Mutations in a minibinder against an unannotated Glutamicibacter halophytocola protein

The target was an unannotated protein from Glutamicibacter halophytocola, or possibly one domain of it.

Target sequence: MVLGHAFDIPGITVDTHFGRLSRRFEWTKSMDPVKVELEVGELIPQKEWTNLSQRMIWHGRRICHSRKPACGACPLAKICPSVGIGEMDKERAKLLVKTDKDFR

Starting binder sequence: MKKLDKAFDEMEKAFEKYVDEASKLLLELEKKNKNSKEYKKLRASIFMYAIGGTMFLHEMEEMMEAIKKLLKKLGINQ

Nothing was measured in the laboratory, and all structures and outcomes below are computed predictions.

Taken on its own, the first step, K24E/G52Y, appeared neutral for predicted binding. Binder Glu24 formed a salt bridge with target Lys78, which Lys24 had only grazed, and binder Tyr52 lay against target Arg55, which the glycine had hardly reached. These plausible additions brought no evident gain, and the starting sequence remained the working design.

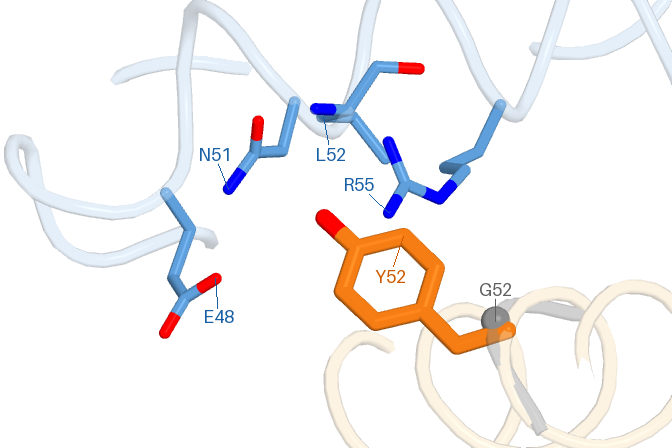
G52Y near target Glu48, Asn51, Leu52 and Arg55, with the old side chain gray, the new one orange and target residues blue, as in all close-ups. Throughout, dashed lines are the polar contacts of just the one model drawn; the text counts only contacts that most of the models share.

The predicted binding outlook for S23L/Y49H was likely neutral. Leu23, in the binder's first helix, made hydrophobic contact with target Leu76 and Ile79, where serine had offered little. In the second helix, His49 lost the tyrosine's hydrogen bond to target Glu48, and Phe47 lost touch with target Cys80. Gains and losses may have cancelled, and neither mutation was kept.

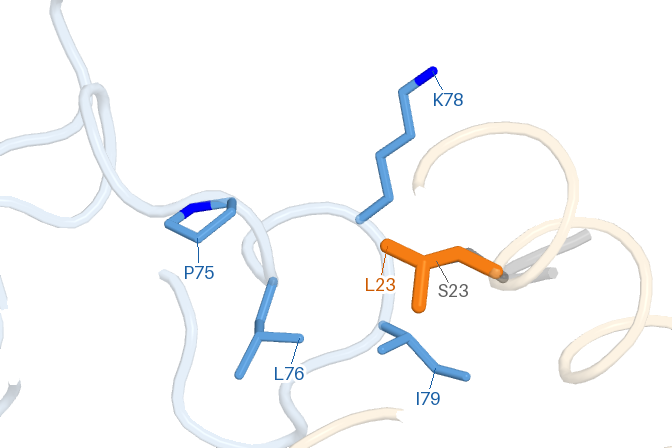
S23L with target Pro75, Leu76, Lys78 and Ile79.

After K41F/R43K, predicted binding was tentatively reduced. Binder Phe41 rested on target Pro45, whereas Lys41 had rested on target Leu43. Binder Arg43 had hydrogen bonded to the backbone of target Phe25, but Lys43 bonded to that of target Ile79 instead. The original contacts may have seated the helix better, although the two effects could not be separated. The pair was dropped.

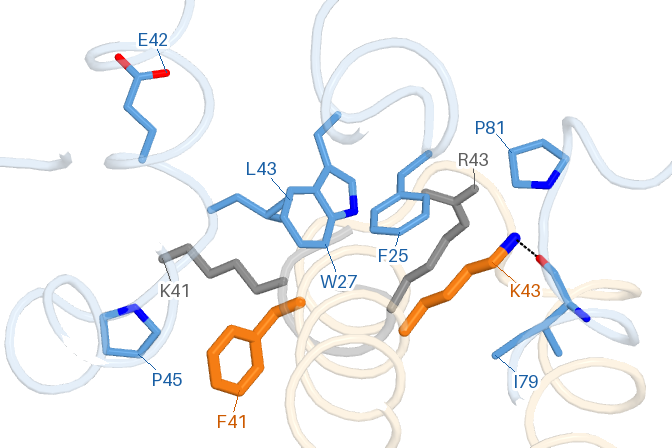
K41F/R43K with target Phe25, Trp27, Leu43, Pro45 and Ile79.

The L26K/F47W variant was predicted to underperform the working design by a wide margin and was discarded. Binder Phe47 had occupied a hydrophobic pocket formed by target Phe25, Trp27, Leu76, Ile79 and Cys80, and Trp47 kept all but the cysteine. Binder Lys26 only brushed target Ile79, against which Leu26 had sat, and binder Leu27 lost that contact too. An oversized ring, a charge beside a nonpolar patch, or both could have been responsible.

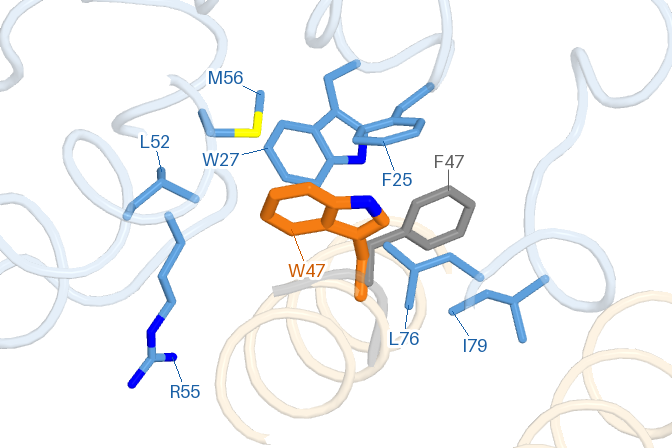
F47W among target Phe25, Trp27, Leu52, Leu76 and Ile79.

As a pair, F47M/M48I appeared to leave predicted binding about the same and was not adopted. Binder Met47 held the pocket contacts except target Cys80, while binder Ile48 retained the methionine's contacts with target Ile44, Glu48 and Leu52 and added Trp27. Binder Leu27 again left target Ile79. A flexible hydrophobic side chain thus seemed acceptable in the pocket, at least alongside Ile48.

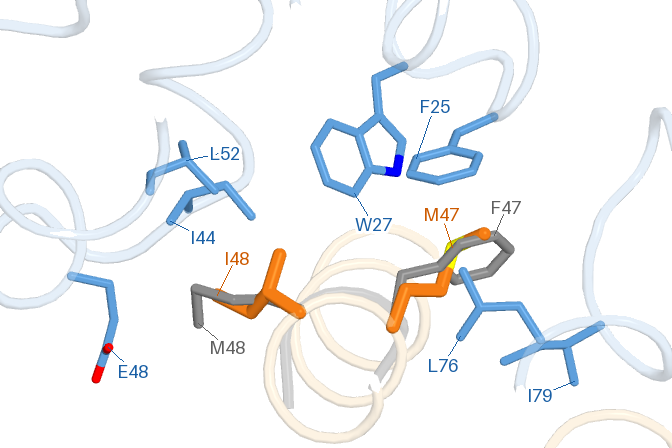
F47M/M48I with target Phe25, Trp27, Ile44, Glu48, Leu52, Leu76 and Ile79.

For L27D/M48W, the predicted outlook was strongly negative. Binder Trp48 extended the methionine's contacts to target Asn51 and Arg55 and hydrogen bonded to target Glu48. However, binder Asp27 gave up the leucine's hold on target Ile79, and binder Arg43 switched its backbone partner from target Phe25 to Ile79. Either the new charge or the bulky indole may have outweighed the added contacts, and both were left behind.

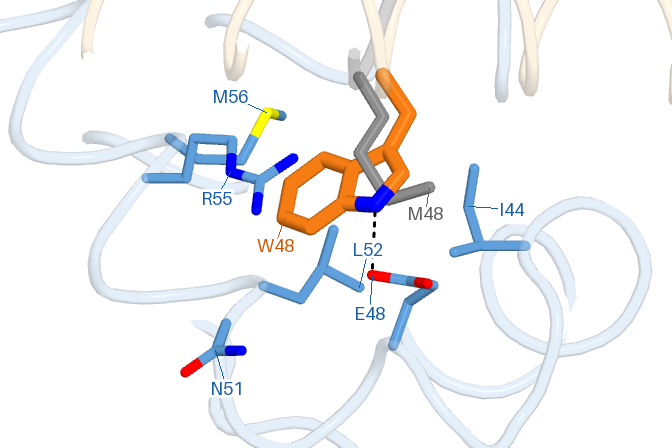
M48W with target Ile44, Glu48, Asn51, Leu52 and Arg55.

Modelled binding after M48I/A50G was tentatively unchanged, so the working design stood. Binder Ile48 this time engaged only target Ile44, and Gly50, like the alanine, merely skimmed target Leu76. On target Ile79, binder Leu26 lost contact and binder Ile46 gained it. The reduced footprint at position 48 suggested that the methionine's contacts with target Glu48 and Leu52 had contributed little.

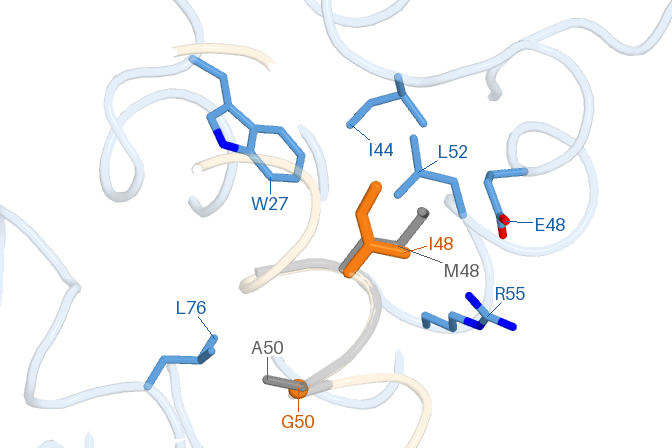
M48I/A50G with target Trp27, Ile44, Glu48, Leu52, Arg55 and Leu76.

The M48H/Y49E variant was predicted to outperform the working design and replaced it. Where binder Met48 had made no hydrogen bonds, His48 bonded to target Glu48 and Arg55, reached Arg55 through its backbone as well, and nestled against target Asn51 and Leu52. Binder Glu49 exchanged the tyrosine's hydrogen bond to target Glu48 for a salt bridge with Arg55, despite lying near the like charge of Glu48. A compact ring able to donate and accept hydrogen bonds probably suited this charged patch, but neither mutation could be credited alone.

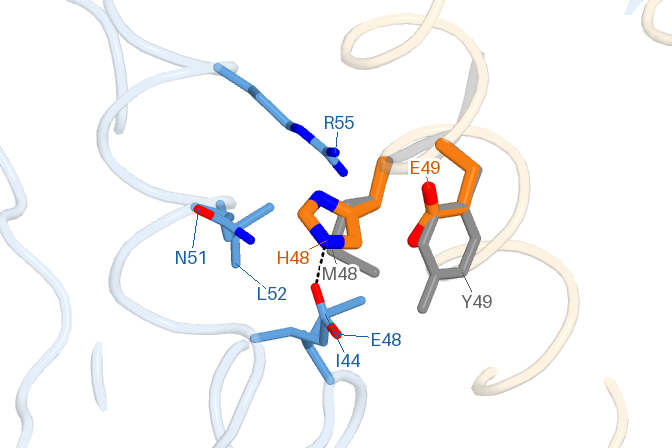
M48H/Y49E with target Ile44, Glu48, Asn51, Leu52 and Arg55.

Added to this new background, K69E/L70E appeared neutral for predicted binding. Both positions lay late in the binder's second helix and had no persistent contact with the target before or after, which probably explained the tolerance of extra negative charge. The mutations were not retained.

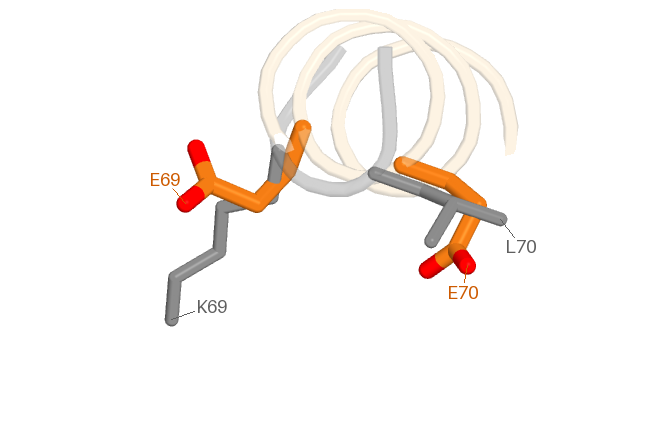
K69E/L70E, with no target residue close enough to be drawn.

The computed outlook for V19Y/K37A was likely negative, and the pair was set aside. Binder Val19 and Lys37 had only fringed target Pro75 and Glu42, respectively, and neither replacement made a lasting contact. Binder His48 shifted its packing from target Glu48 to Ile44. These small changes did not clearly explain the decline.

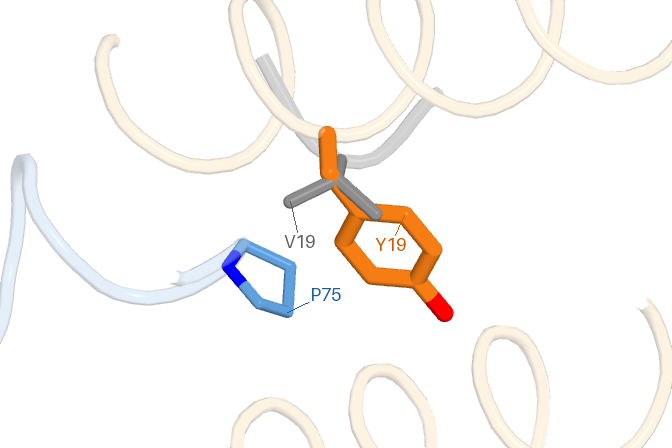
V19Y near target Pro75.

After F47E/A50P, predicted binding was sharply reduced, and the variant was rejected. The binder could no longer be placed reliably on the target, so no new contacts could be assigned. Glutamate would put a charge into the hydrophobic pocket that binder Phe47 had filled, and proline would be expected to disturb the helix beside target Leu76. Either could have sufficed.

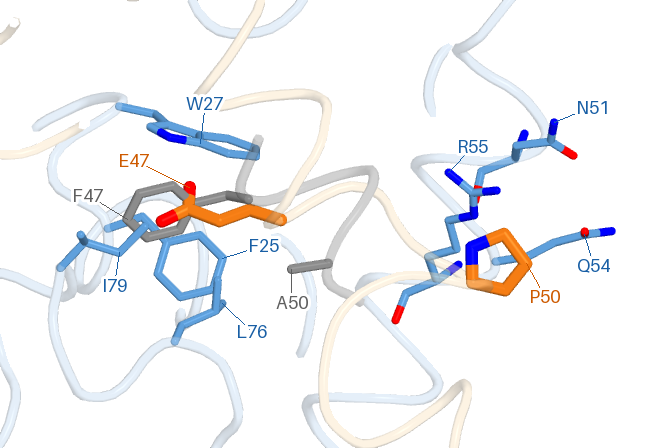
F47E/A50P laid onto the earlier design's pose, with target Phe25, Trp27, Asn51, Gln54, Arg55, Leu76 and Ile79.

The T54N/A66R variant's predicted binding surpassed that of the working design, and both mutations were carried forward. Binder Thr54 had leaned on target Trp58, whereas Asn54 leaned on target Pro75. Binder Arg66, like the alanine, had no stable target partner. Elsewhere, binder His48 gained contact with target Ile44, Ala50 settled against target Leu76, and Glu62 formed a salt bridge with target Arg62. The benefit may have come from a subtle reseating of the helix, caused by either mutation or both.

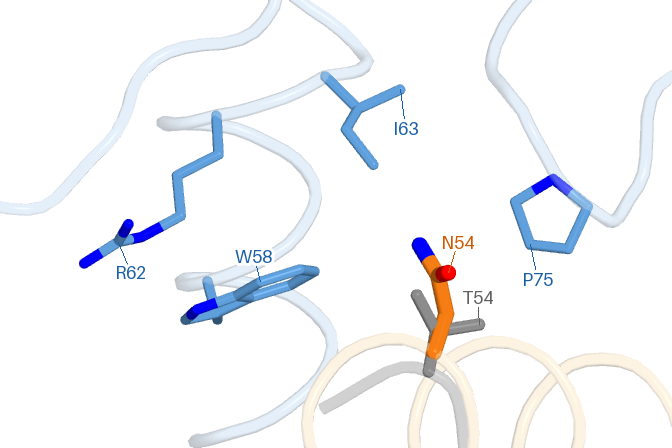
T54N with target Trp58, Arg62, Ile63 and Pro75.

Taken together, F47L/M64I appeared to disfavor predicted binding and was not kept. Binder Leu47 stayed in the pocket but fell short of target Cys80, while position 64 remained off the interface. Binder Leu27 lost target Ile79, Arg43 lost its bond to the target Phe25 backbone, and His48 lost target Ile44. New contacts from the first helix to target Lys78 and Ile79 apparently did not compensate.

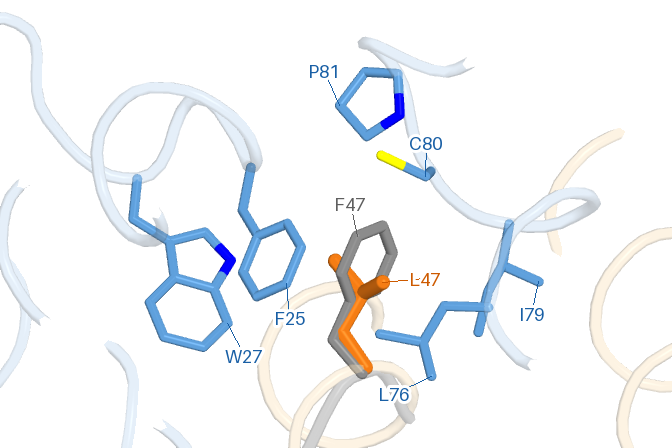
F47L with target Phe25, Trp27, Leu76, Ile79, Cys80 and Pro81.

The predicted outlook for D20S/E62D was likely neutral, leaving the working design as it was. Binder Ser20 replaced the aspartate's salt bridge to target Lys78 with a hydrogen bond. The shorter binder Asp62 lost the bridge to target Arg62 but also escaped the like charge of target Asp100. Both bridges therefore seemed dispensable, although relief of repulsion may have masked a cost.

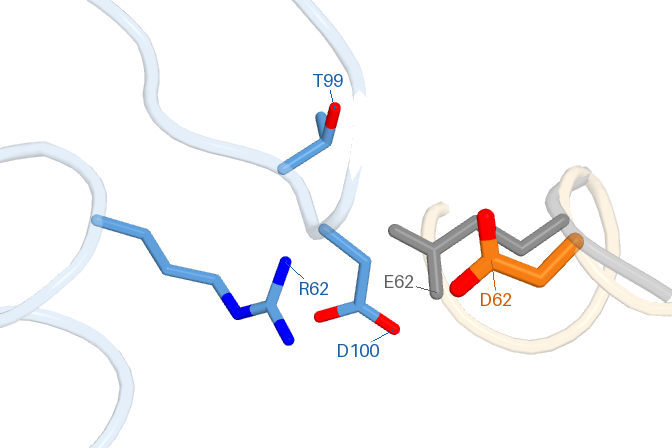
E62D with target Arg62, Thr99 and Asp100.

Predicted binding after F47L/N77H was tentatively lower, and the pair was dropped. Position 77, in the binder's terminal loop, stayed clear of the target with either residue. Binder Leu47 again missed target Cys80, Leu27 left target Ile79, and His48 lost both its contact with target Ile44 and its hydrogen bond to target Glu48.

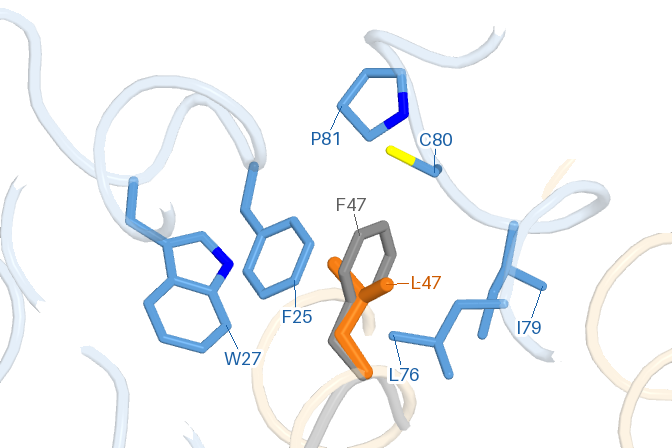
F47L in the F47L/N77H variant, with target Phe25, Trp27, Leu76, Ile79 and Cys80.

The F47L/K72A variant was predicted to underperform the working design and was also discarded. Binder position 72 did not engage the target, and the losses at binder positions 27, 47 and 48 repeated those of the previous step. Since F47L had fared worse with three different partners, all off the interface, it was the likely cause. Loss of target Cys80 alone could not explain this, as it had been tolerated with Met47. Branched leucine may have fitted the pocket less well than a flat ring or flexible methionine.

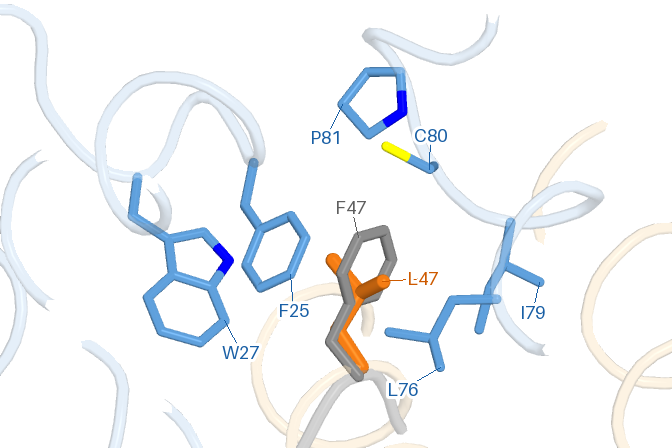
F47L in the F47L/K72A variant, with target Phe25, Trp27, Leu76, Ile79 and Cys80.

In combination, A44W/N54Y appeared to disfavor predicted binding strongly and was not adopted. Binder Ala44 had fitted against target Trp27, Leu43 and Ile44, whereas Trp44 lay against Phe25, Trp27 and Pro81. Binder Tyr54 kept target Pro75 and added Trp58. Meanwhile, binder Lys41 lost target Leu43, Ala50 lost target Leu76, and Glu62 lost its salt bridge. One or both large rings probably displaced the helix from its close fit.

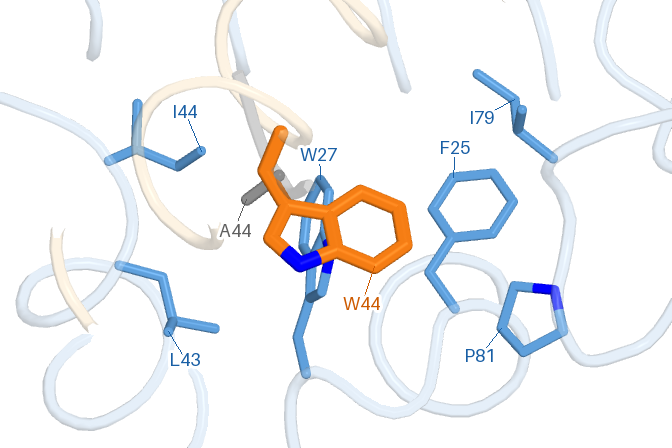
A44W with target Phe25, Trp27, Leu43, Ile44, Ile79 and Pro81.

The best design overall carried M48H/Y49E/T54N/A66R. It was predicted to bind far better than the starting design, and its interface was modelled with confidence.

Final binder sequence: MKKLDKAFDEMEKAFEKYVDEASKLLLELEKKNKNSKEYKKLRASIFHEAIGGNMFLHEMEEMMERIKKLLKKLGINQ

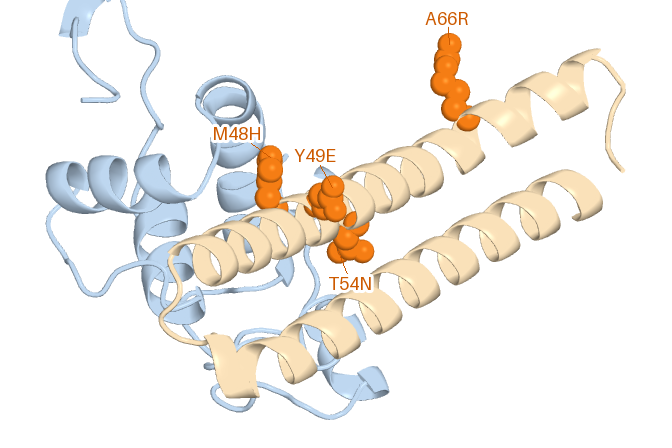
The final complex, with the target pale blue, the binder pale orange and the side chains that differ from the start shown as orange spheres.

Overall, the predictions favored an interface carried by the binder's second helix, with Phe47 in the pocket of target Phe25, Trp27, Leu76, Ile79 and Cys80. Beside it they favored the polar His48/Glu49 pair near target Glu48 and Arg55, although the Glu49 salt bridge was not evident in the final model. Asn54 against target Pro75 was preferred in combination with Arg66. The best design also kept a small Ala44, Arg43 bonded to the target Phe25 backbone, and Leu27 against target Ile79. Binder Ile51, Met55 and His58 covered the target helix bearing Arg55 and Trp58, but were never varied.

The predictions argued against leucine at binder position 47. With the caveat that these came in pairs, they also disfavored tryptophan or glutamate there, proline at 50, charges at 26 or 27, large aromatics at 44, 48 or 54, and the replacements tried at 41 and 43 and at 19 and 37. Peripheral salt bridges and extra contacts offered little predicted benefit in themselves, and the favored designs combined a well-filled hydrophobic pocket with matched polar groups beside it.